The target is Inhibitor of trypsin and hageman factor-like, from Ananas comosus.

Target sequence: MSQCDKHDPSYHCPGKSYWPELVGAKPLDAKAVILSENPHVDNVVIAVYPAIAPPDFCCNRVYVWIDRPDGTVKFPPMID

Starting nanobody, numbered sequentially along the chain: QVQLQESGGGLVQPGGSLRLSCTASESILRLVTVGWYRQISGKERELVARIFIELGLTDYSDSVKGRFTITRDNTKNTVYLQMNSLKRGDTAVYYCNAKARRGGILSSIWGQGTQVTVSS

Predicted complex (target, then binder):
Amino acid sequence: MSQCDKHDPSYHCPGKSYWPELVGAKPLDAKAVILSENPHVDNVVIAVYPAIAPPDFCCNRVYVWIDRPDGTVKFPPMID
Amino acid sequence: QVQLQESGGGLVQPGGSLRLSCTASESILRLVTVGWYRQISGKERELVARIFIELGLTDYSDSVKGRFTITRDNTKNTVYLQMNSLKRGDTAVYYCNAKARRGGILSSIWGQGTQVTVSS
């Protein structure tokens, strides 16, 4: 089931959607917190910044951007 | 729902500068992020720059880092993209995007776009 949309103004994402407290955390710890705090999220993508990300917006997806392969969370994770 | 209005696009020569403006219909202090994306003809929309409002963190794509600067004026509910050292490859429609949270719901809001053309 697709939960992604690109340009639909009626596409809205329920639940917790923004985790500024996770900046500086280990990425796997951040992933665990995100999955536990919003049950609609089932796709947490850990990626080294800057990486190519799809241009869509998905209520079930959170990007966890890290500053290097063994680094920590660089930007606040959010549904994106 | 918040509305976004872009302005400041136009035709400029390579090496030139433009400043784009994105004005929100309500206070930007209530938004999660405000940023700029662009769509180069024939390609998918891509992130250019964004501000995480609460923390003041800024995020730039590699292709514009060092040349473009995103800023805000909270009193005017406006976010700016200063584009310096423009190249022909920067030609695109530039869109303002905001992520807004209201009533426990996150929404993604887009402006109408403003054309930037870099050509001699």

Every structure and binding outcome here is a computed prediction, not a measurement.

Q: Is the nanobody replacement p.Arg50Gly good or bad for binding?

A: Very bad, according to the prediction. In the starting design, Arg50 in CDR2 forms a salt bridge with target Asp80. With glycine, the nanobody cannot be placed reliably on the target, so there are no new contacts to compare. Glycine's flexibility may unsettle the local backbone. The starting design remains the parent sequence.

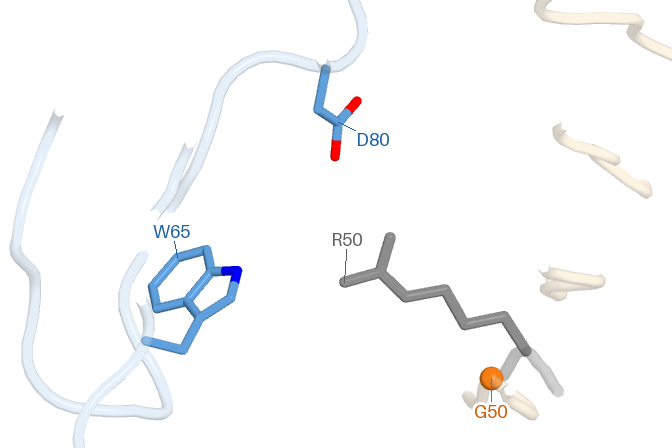
Close-up of p.Arg50Gly, with the old side chain in gray, the new residue in orange, and target Trp65 and Asp80 in blue. These views use one predicted model apiece and draw its polar contacts as dashes; the text goes by what most predictions agree on, which may be fewer bonds.

Q: How is binding affected by p.Val32Trp?

A: Very negatively, in the model. Val32 in CDR1 rests against target Tyr18 and Met78, while the tryptophan variant has no dependable binding arrangement. The large ring probably cannot fit where the compact valine does, and valine stays.

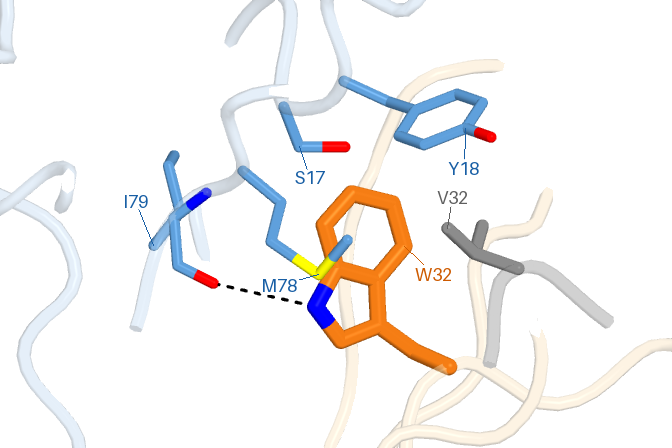
The p.Val32Trp replacement beside target Ser17, Tyr18, Met78 and Ile79.

Q: Is the p.Ile105Gly variant an improvement over the parent sequence?

A: Yes, a predicted improvement. Ile105 in CDR3 lies against target His12 and Pro14. Glycine only grazes the target from His12 to Gly15 and at Ser17, but binder Arg102 gains a backbone hydrogen bond to target His12. Removing the branched side chain may let the two loops settle together more comfortably. This variant becomes the parent sequence.

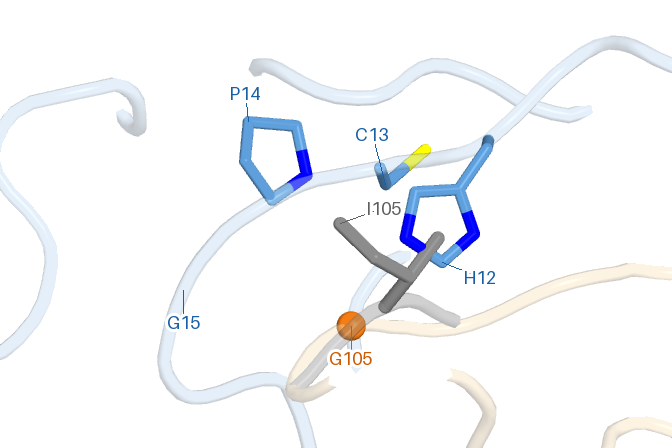
The p.Ile105Gly replacement with target His12, Cys13, Pro14 and Gly15.

Q: What is the expected effect of p.Leu57Met on binding?

A: It is expected to enhance binding. Leucine and methionine at this CDR2 position both sit against target Phe75 and Pro76, so the contacts alone do not explain the gain. Flexible methionine may follow the two rings more closely. The replacement is carried forward.

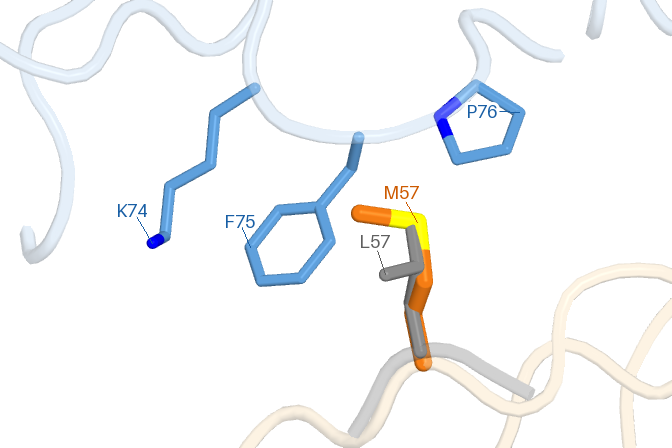
The p.Leu57Met replacement near target Lys74, Phe75 and Pro76.

Q: Good or bad for binding: p.Leu55Phe?

A: Bad, as modelled. Leu55 in CDR2 just brushes target Pro20, Val23 and Pro76. Phenylalanine makes fuller contact with both prolines, and binder Arg101 now meets target Tyr18. These added contacts do not account for the decline, though accommodating a rigid ring may carry a cost. Leucine stays.

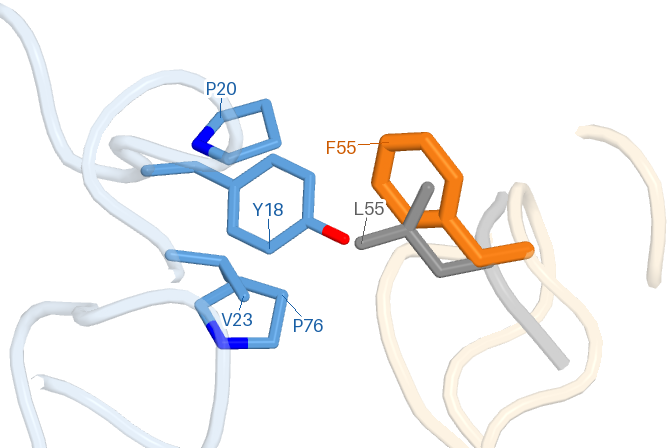
The p.Leu55Phe replacement among target Tyr18, Pro20, Val23 and Pro76.

Q: How is binding affected by p.Arg50Asn?

A: It isn't, really, in the prediction. Asparagine gives up the CDR2 salt bridge to target Asp80 and finds no lasting partner, while binder Glu44 loses contact with target Pro55. The salt bridge therefore looks dispensable in this parent sequence, which is kept.

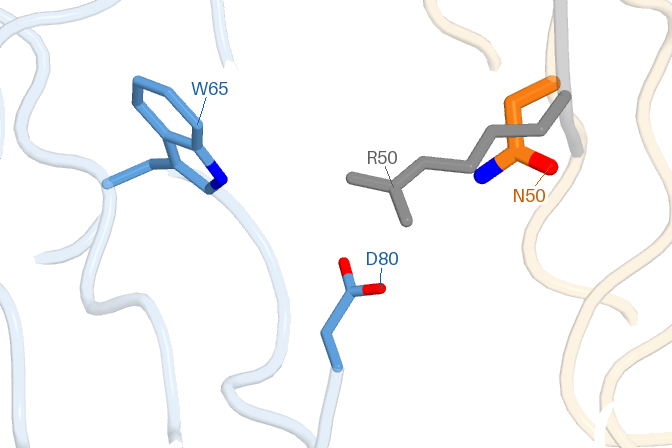
The p.Arg50Asn replacement with target Trp65 and Asp80.

Q: Does p.Thr33Pro improve on the parent sequence?

A: No, it is a predicted step backward. Both residues at this CDR1 position touch target Met78. Elsewhere, binder Arg101 gains contact with target Tyr18, and binder Glu44 parts from target Pro55. Proline restricts the backbone and removes an amide hydrogen, which may shift neighbouring residues unfavorably. Threonine is retained.

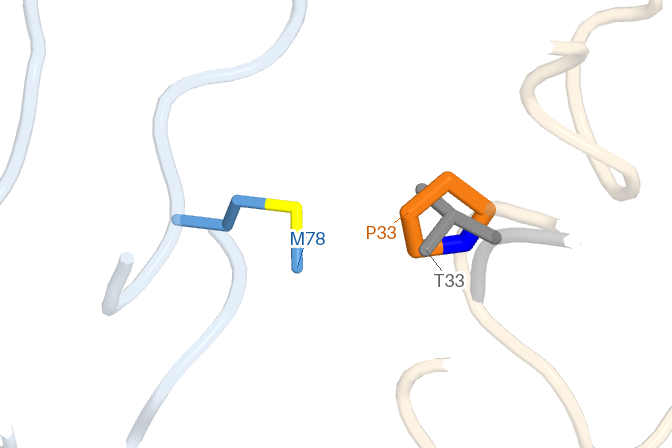
The p.Thr33Pro replacement next to target Met78.

Q: What effect should we expect from p.Gly103Ser?

A: Essentially no effect on binding is expected. Glycine and serine at this CDR3 position both skim target His12, so the added hydroxyl seems to offer little. Binder Trp110 loses its contact with target His7 at no evident cost. The parent sequence is unchanged.

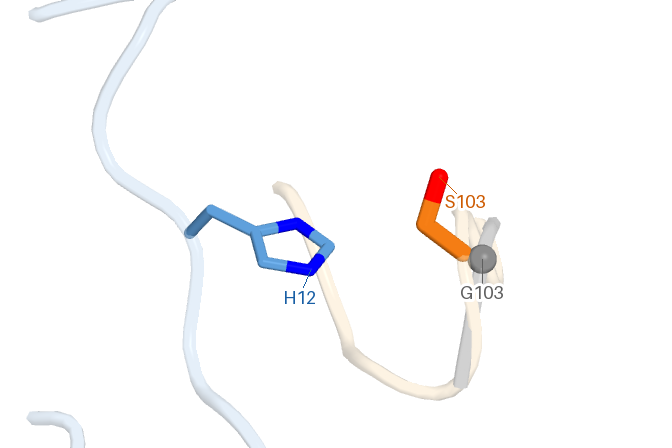
The p.Gly103Ser replacement near target His12.

Q: Is p.Arg101Leu good or bad for binding?

A: Neither, by the computation. In the starting design, this CDR3 arginine hydrogen-bonds to target Gly15 and Ser17, but in the parent sequence it has only glancing contact with Ser17 and Tyr18. Leucine likewise just reaches Ser17. There is apparently little to lose here, and the replacement is not adopted.

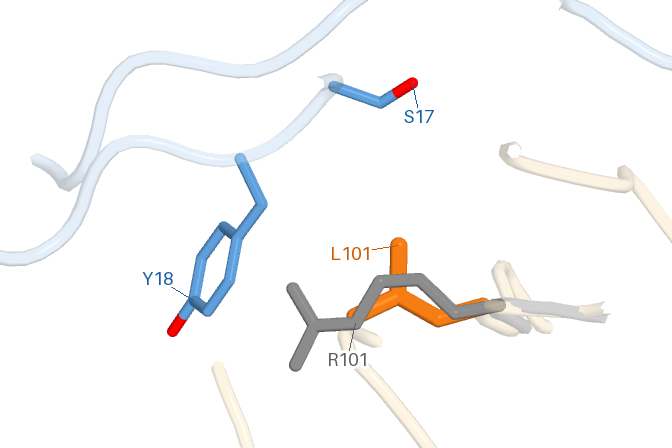
The p.Arg101Leu replacement beside target Ser17 and Tyr18.

Q: How does p.Glu54Arg affect binding?

A: Negatively, the model suggests. Glu54 in CDR2 hydrogen-bonds to target Tyr18, whereas arginine makes no consistent contact. Binder Arg101 gains a hydrogen bond to the backbone of target Gly15, but framework residues Arg45 and Trp110 both leave target His7. A carboxylate readily accepts a hydrogen bond from tyrosine, which may be why glutamate suits this spot. It stays.

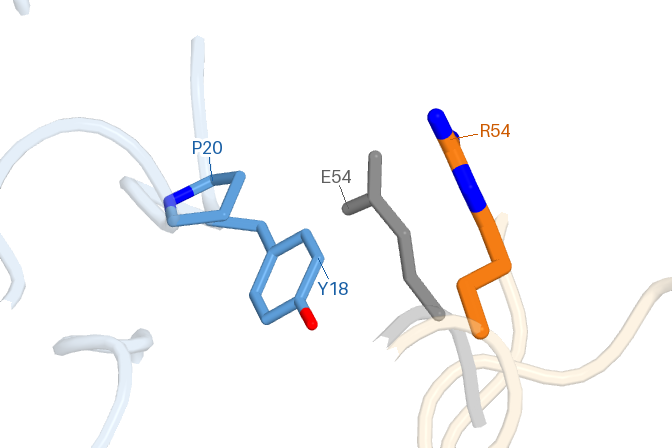
The p.Glu54Arg replacement with target Tyr18 and Pro20.

Q: Is the p.Lys99Gln variant an improvement over the parent sequence?

A: No, it is a large step backward in predicted binding. Lys99 in CDR3 lies along target Phe57 and Met78. Glutamine keeps only Met78, and binder Ser108 also loses Phe57. Lysine's long hydrocarbon stem probably helps cover that ring, and its charge may suit nearby target Asp80. The variant is dropped.

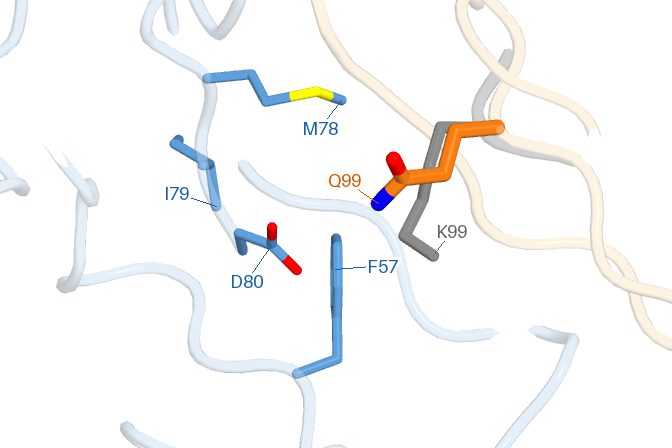
The p.Lys99Gln replacement among target Phe57, Met78, Ile79 and Asp80.

Q: What is the expected effect of p.Leu106Asn?

A: It is expected to diminish binding greatly. Leu106 in CDR3 nestles against target Ser17, Phe57 and Ile79, and its backbone hydrogen-bonds to that of Cys13. Asparagine keeps only Ser17, forming hydrogen bonds with it. Binder Lys99 gains a salt bridge to target Asp80, but binder Met57 loses target Pro76, and binder Arg45 and Trp110 lose target His7. The new polar bonds seem a poor substitute for a hydrophobic anchor, and leucine stays.

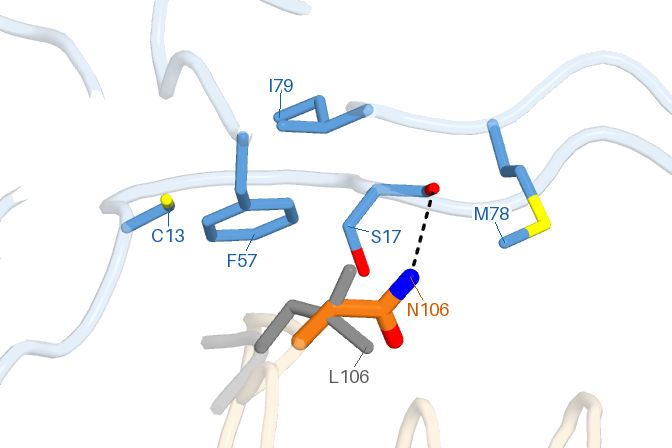
The p.Leu106Asn replacement with target Cys13, Ser17, Phe57, Met78 and Ile79.

Q: Good or bad for binding: p.Arg50Leu?

A: Neither good nor bad, as predicted. Like asparagine, leucine has no persistent target partner, so the salt bridge to target Asp80 goes, as does the contact between binder Glu44 and target Pro55. This CDR2 position may need a side chain more than a charge, although the glycine variant comes from an earlier parent sequence. Arginine is kept.

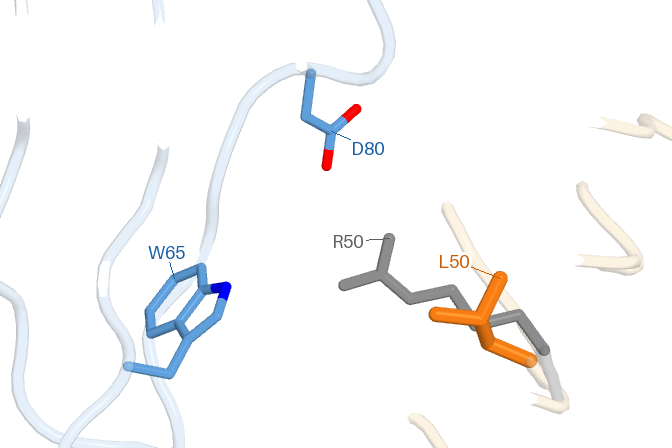
The p.Arg50Leu replacement near target Trp65 and Asp80.

Q: How is binding affected by p.Asp59Trp?

A: Very positively, in the model. Asp59 in CDR2 hydrogen-bonds to target Tyr49 and touches both Tyr49 and Phe75. Tryptophan gives up the hydrogen bond, keeps both neighbours and extends to target Ala53 and Trp65. Framework Leu47 also gains contact with Ala53. A broad indole ring plausibly suits this aromatic, largely nonpolar patch much better than a small charged group. This variant is the new parent sequence.

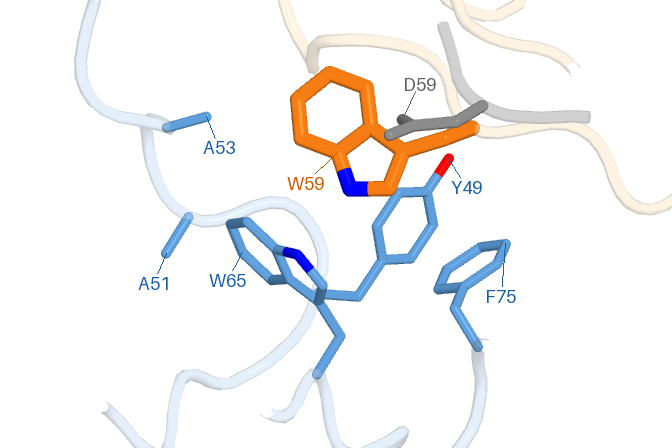
The p.Asp59Trp replacement among target Tyr49, Ala51, Ala53, Trp65 and Phe75.

Q: Does p.Ser108Thr improve on the parent sequence?

A: No, its predicted binding is on par. Both small hydroxyl side chains at this CDR3 position rest on target Phe57. Binder Phe52 gains contact with target Met78, and binder Lys99 forms a salt bridge with target Asp80, yet these bring no net benefit. Serine stays.

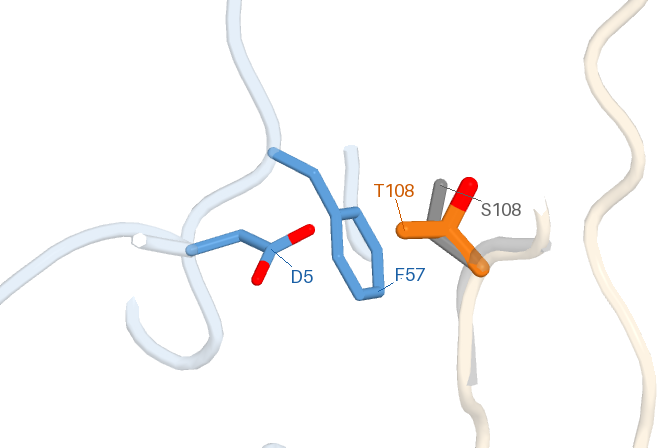
The p.Ser108Thr replacement beside target Asp5 and Phe57.

Q: What should p.Met57Ile do to binding?

A: It is expected to have no real effect. Isoleucine preserves this CDR2 position's contacts with target Phe75 and Pro76, and binder Phe52 picks up target Met78. Since branched isoleucine matches methionine, flexibility alone cannot explain the advantage over leucine, and finer details of shape may matter. Methionine is retained.

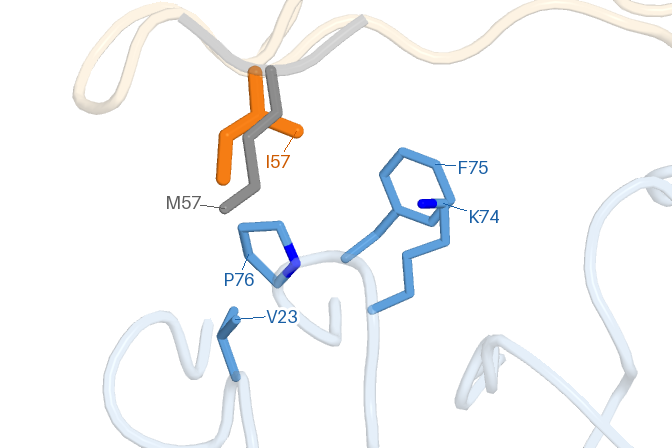
The p.Met57Ile replacement with target Val23, Lys74, Phe75 and Pro76.

The best design overall is p.Leu57Met + p.Asp59Trp + p.Ile105Gly. It has a confidently modelled interface and is predicted to bind far better than the starting nanobody.

Final sequence: QVQLQESGGGLVQPGGSLRLSCTASESILRLVTVGWYRQISGKERELVARIFIELGMTWYSDSVKGRFTITRDNTKNTVYLQMNSLKRGDTAVYYCNAKARRGGGLSSIWGQGTQVTVSS

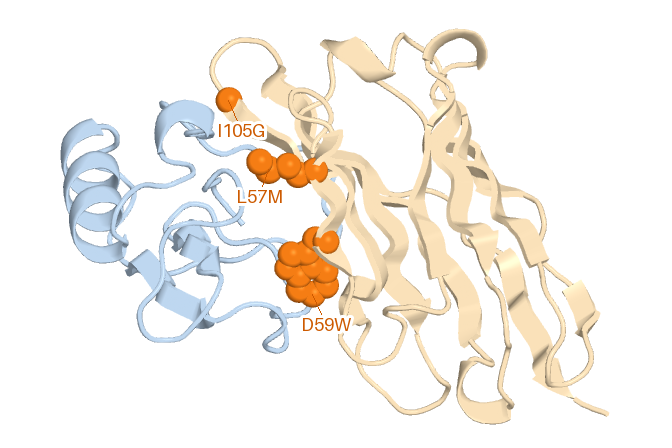
The whole final complex, with the target in pale blue, the binder in pale orange and the side chains that differ from the start as orange spheres.

The predictions favor a binder that covers two largely nonpolar patches on this target. In CDR2, that means a large aromatic at position 59 against target Tyr49, Ala53, Trp65 and Phe75, with methionine or isoleucine at 57 over target Phe75 and Pro76. In CDR3, it means a hydrophobic leucine at 106 against target Phe57 and Ile79, and a long lysine at 99 across target Phe57 and Met78. Around these, they favor a compact valine at binder position 32, a glutamate at 54 to bond with target Tyr18, and glycine at 105.

Binder positions 50, 101, 103 and 108 tolerate some change without a predicted gain. The models argue against glycine at 50, proline at 33, bulky rings at 32 or 55, charge reversal at 54, and polar amides at 99 or 106. Extra hydrogen bonds and salt bridges do not reliably improve predicted binding, especially when they come at the expense of nonpolar contact.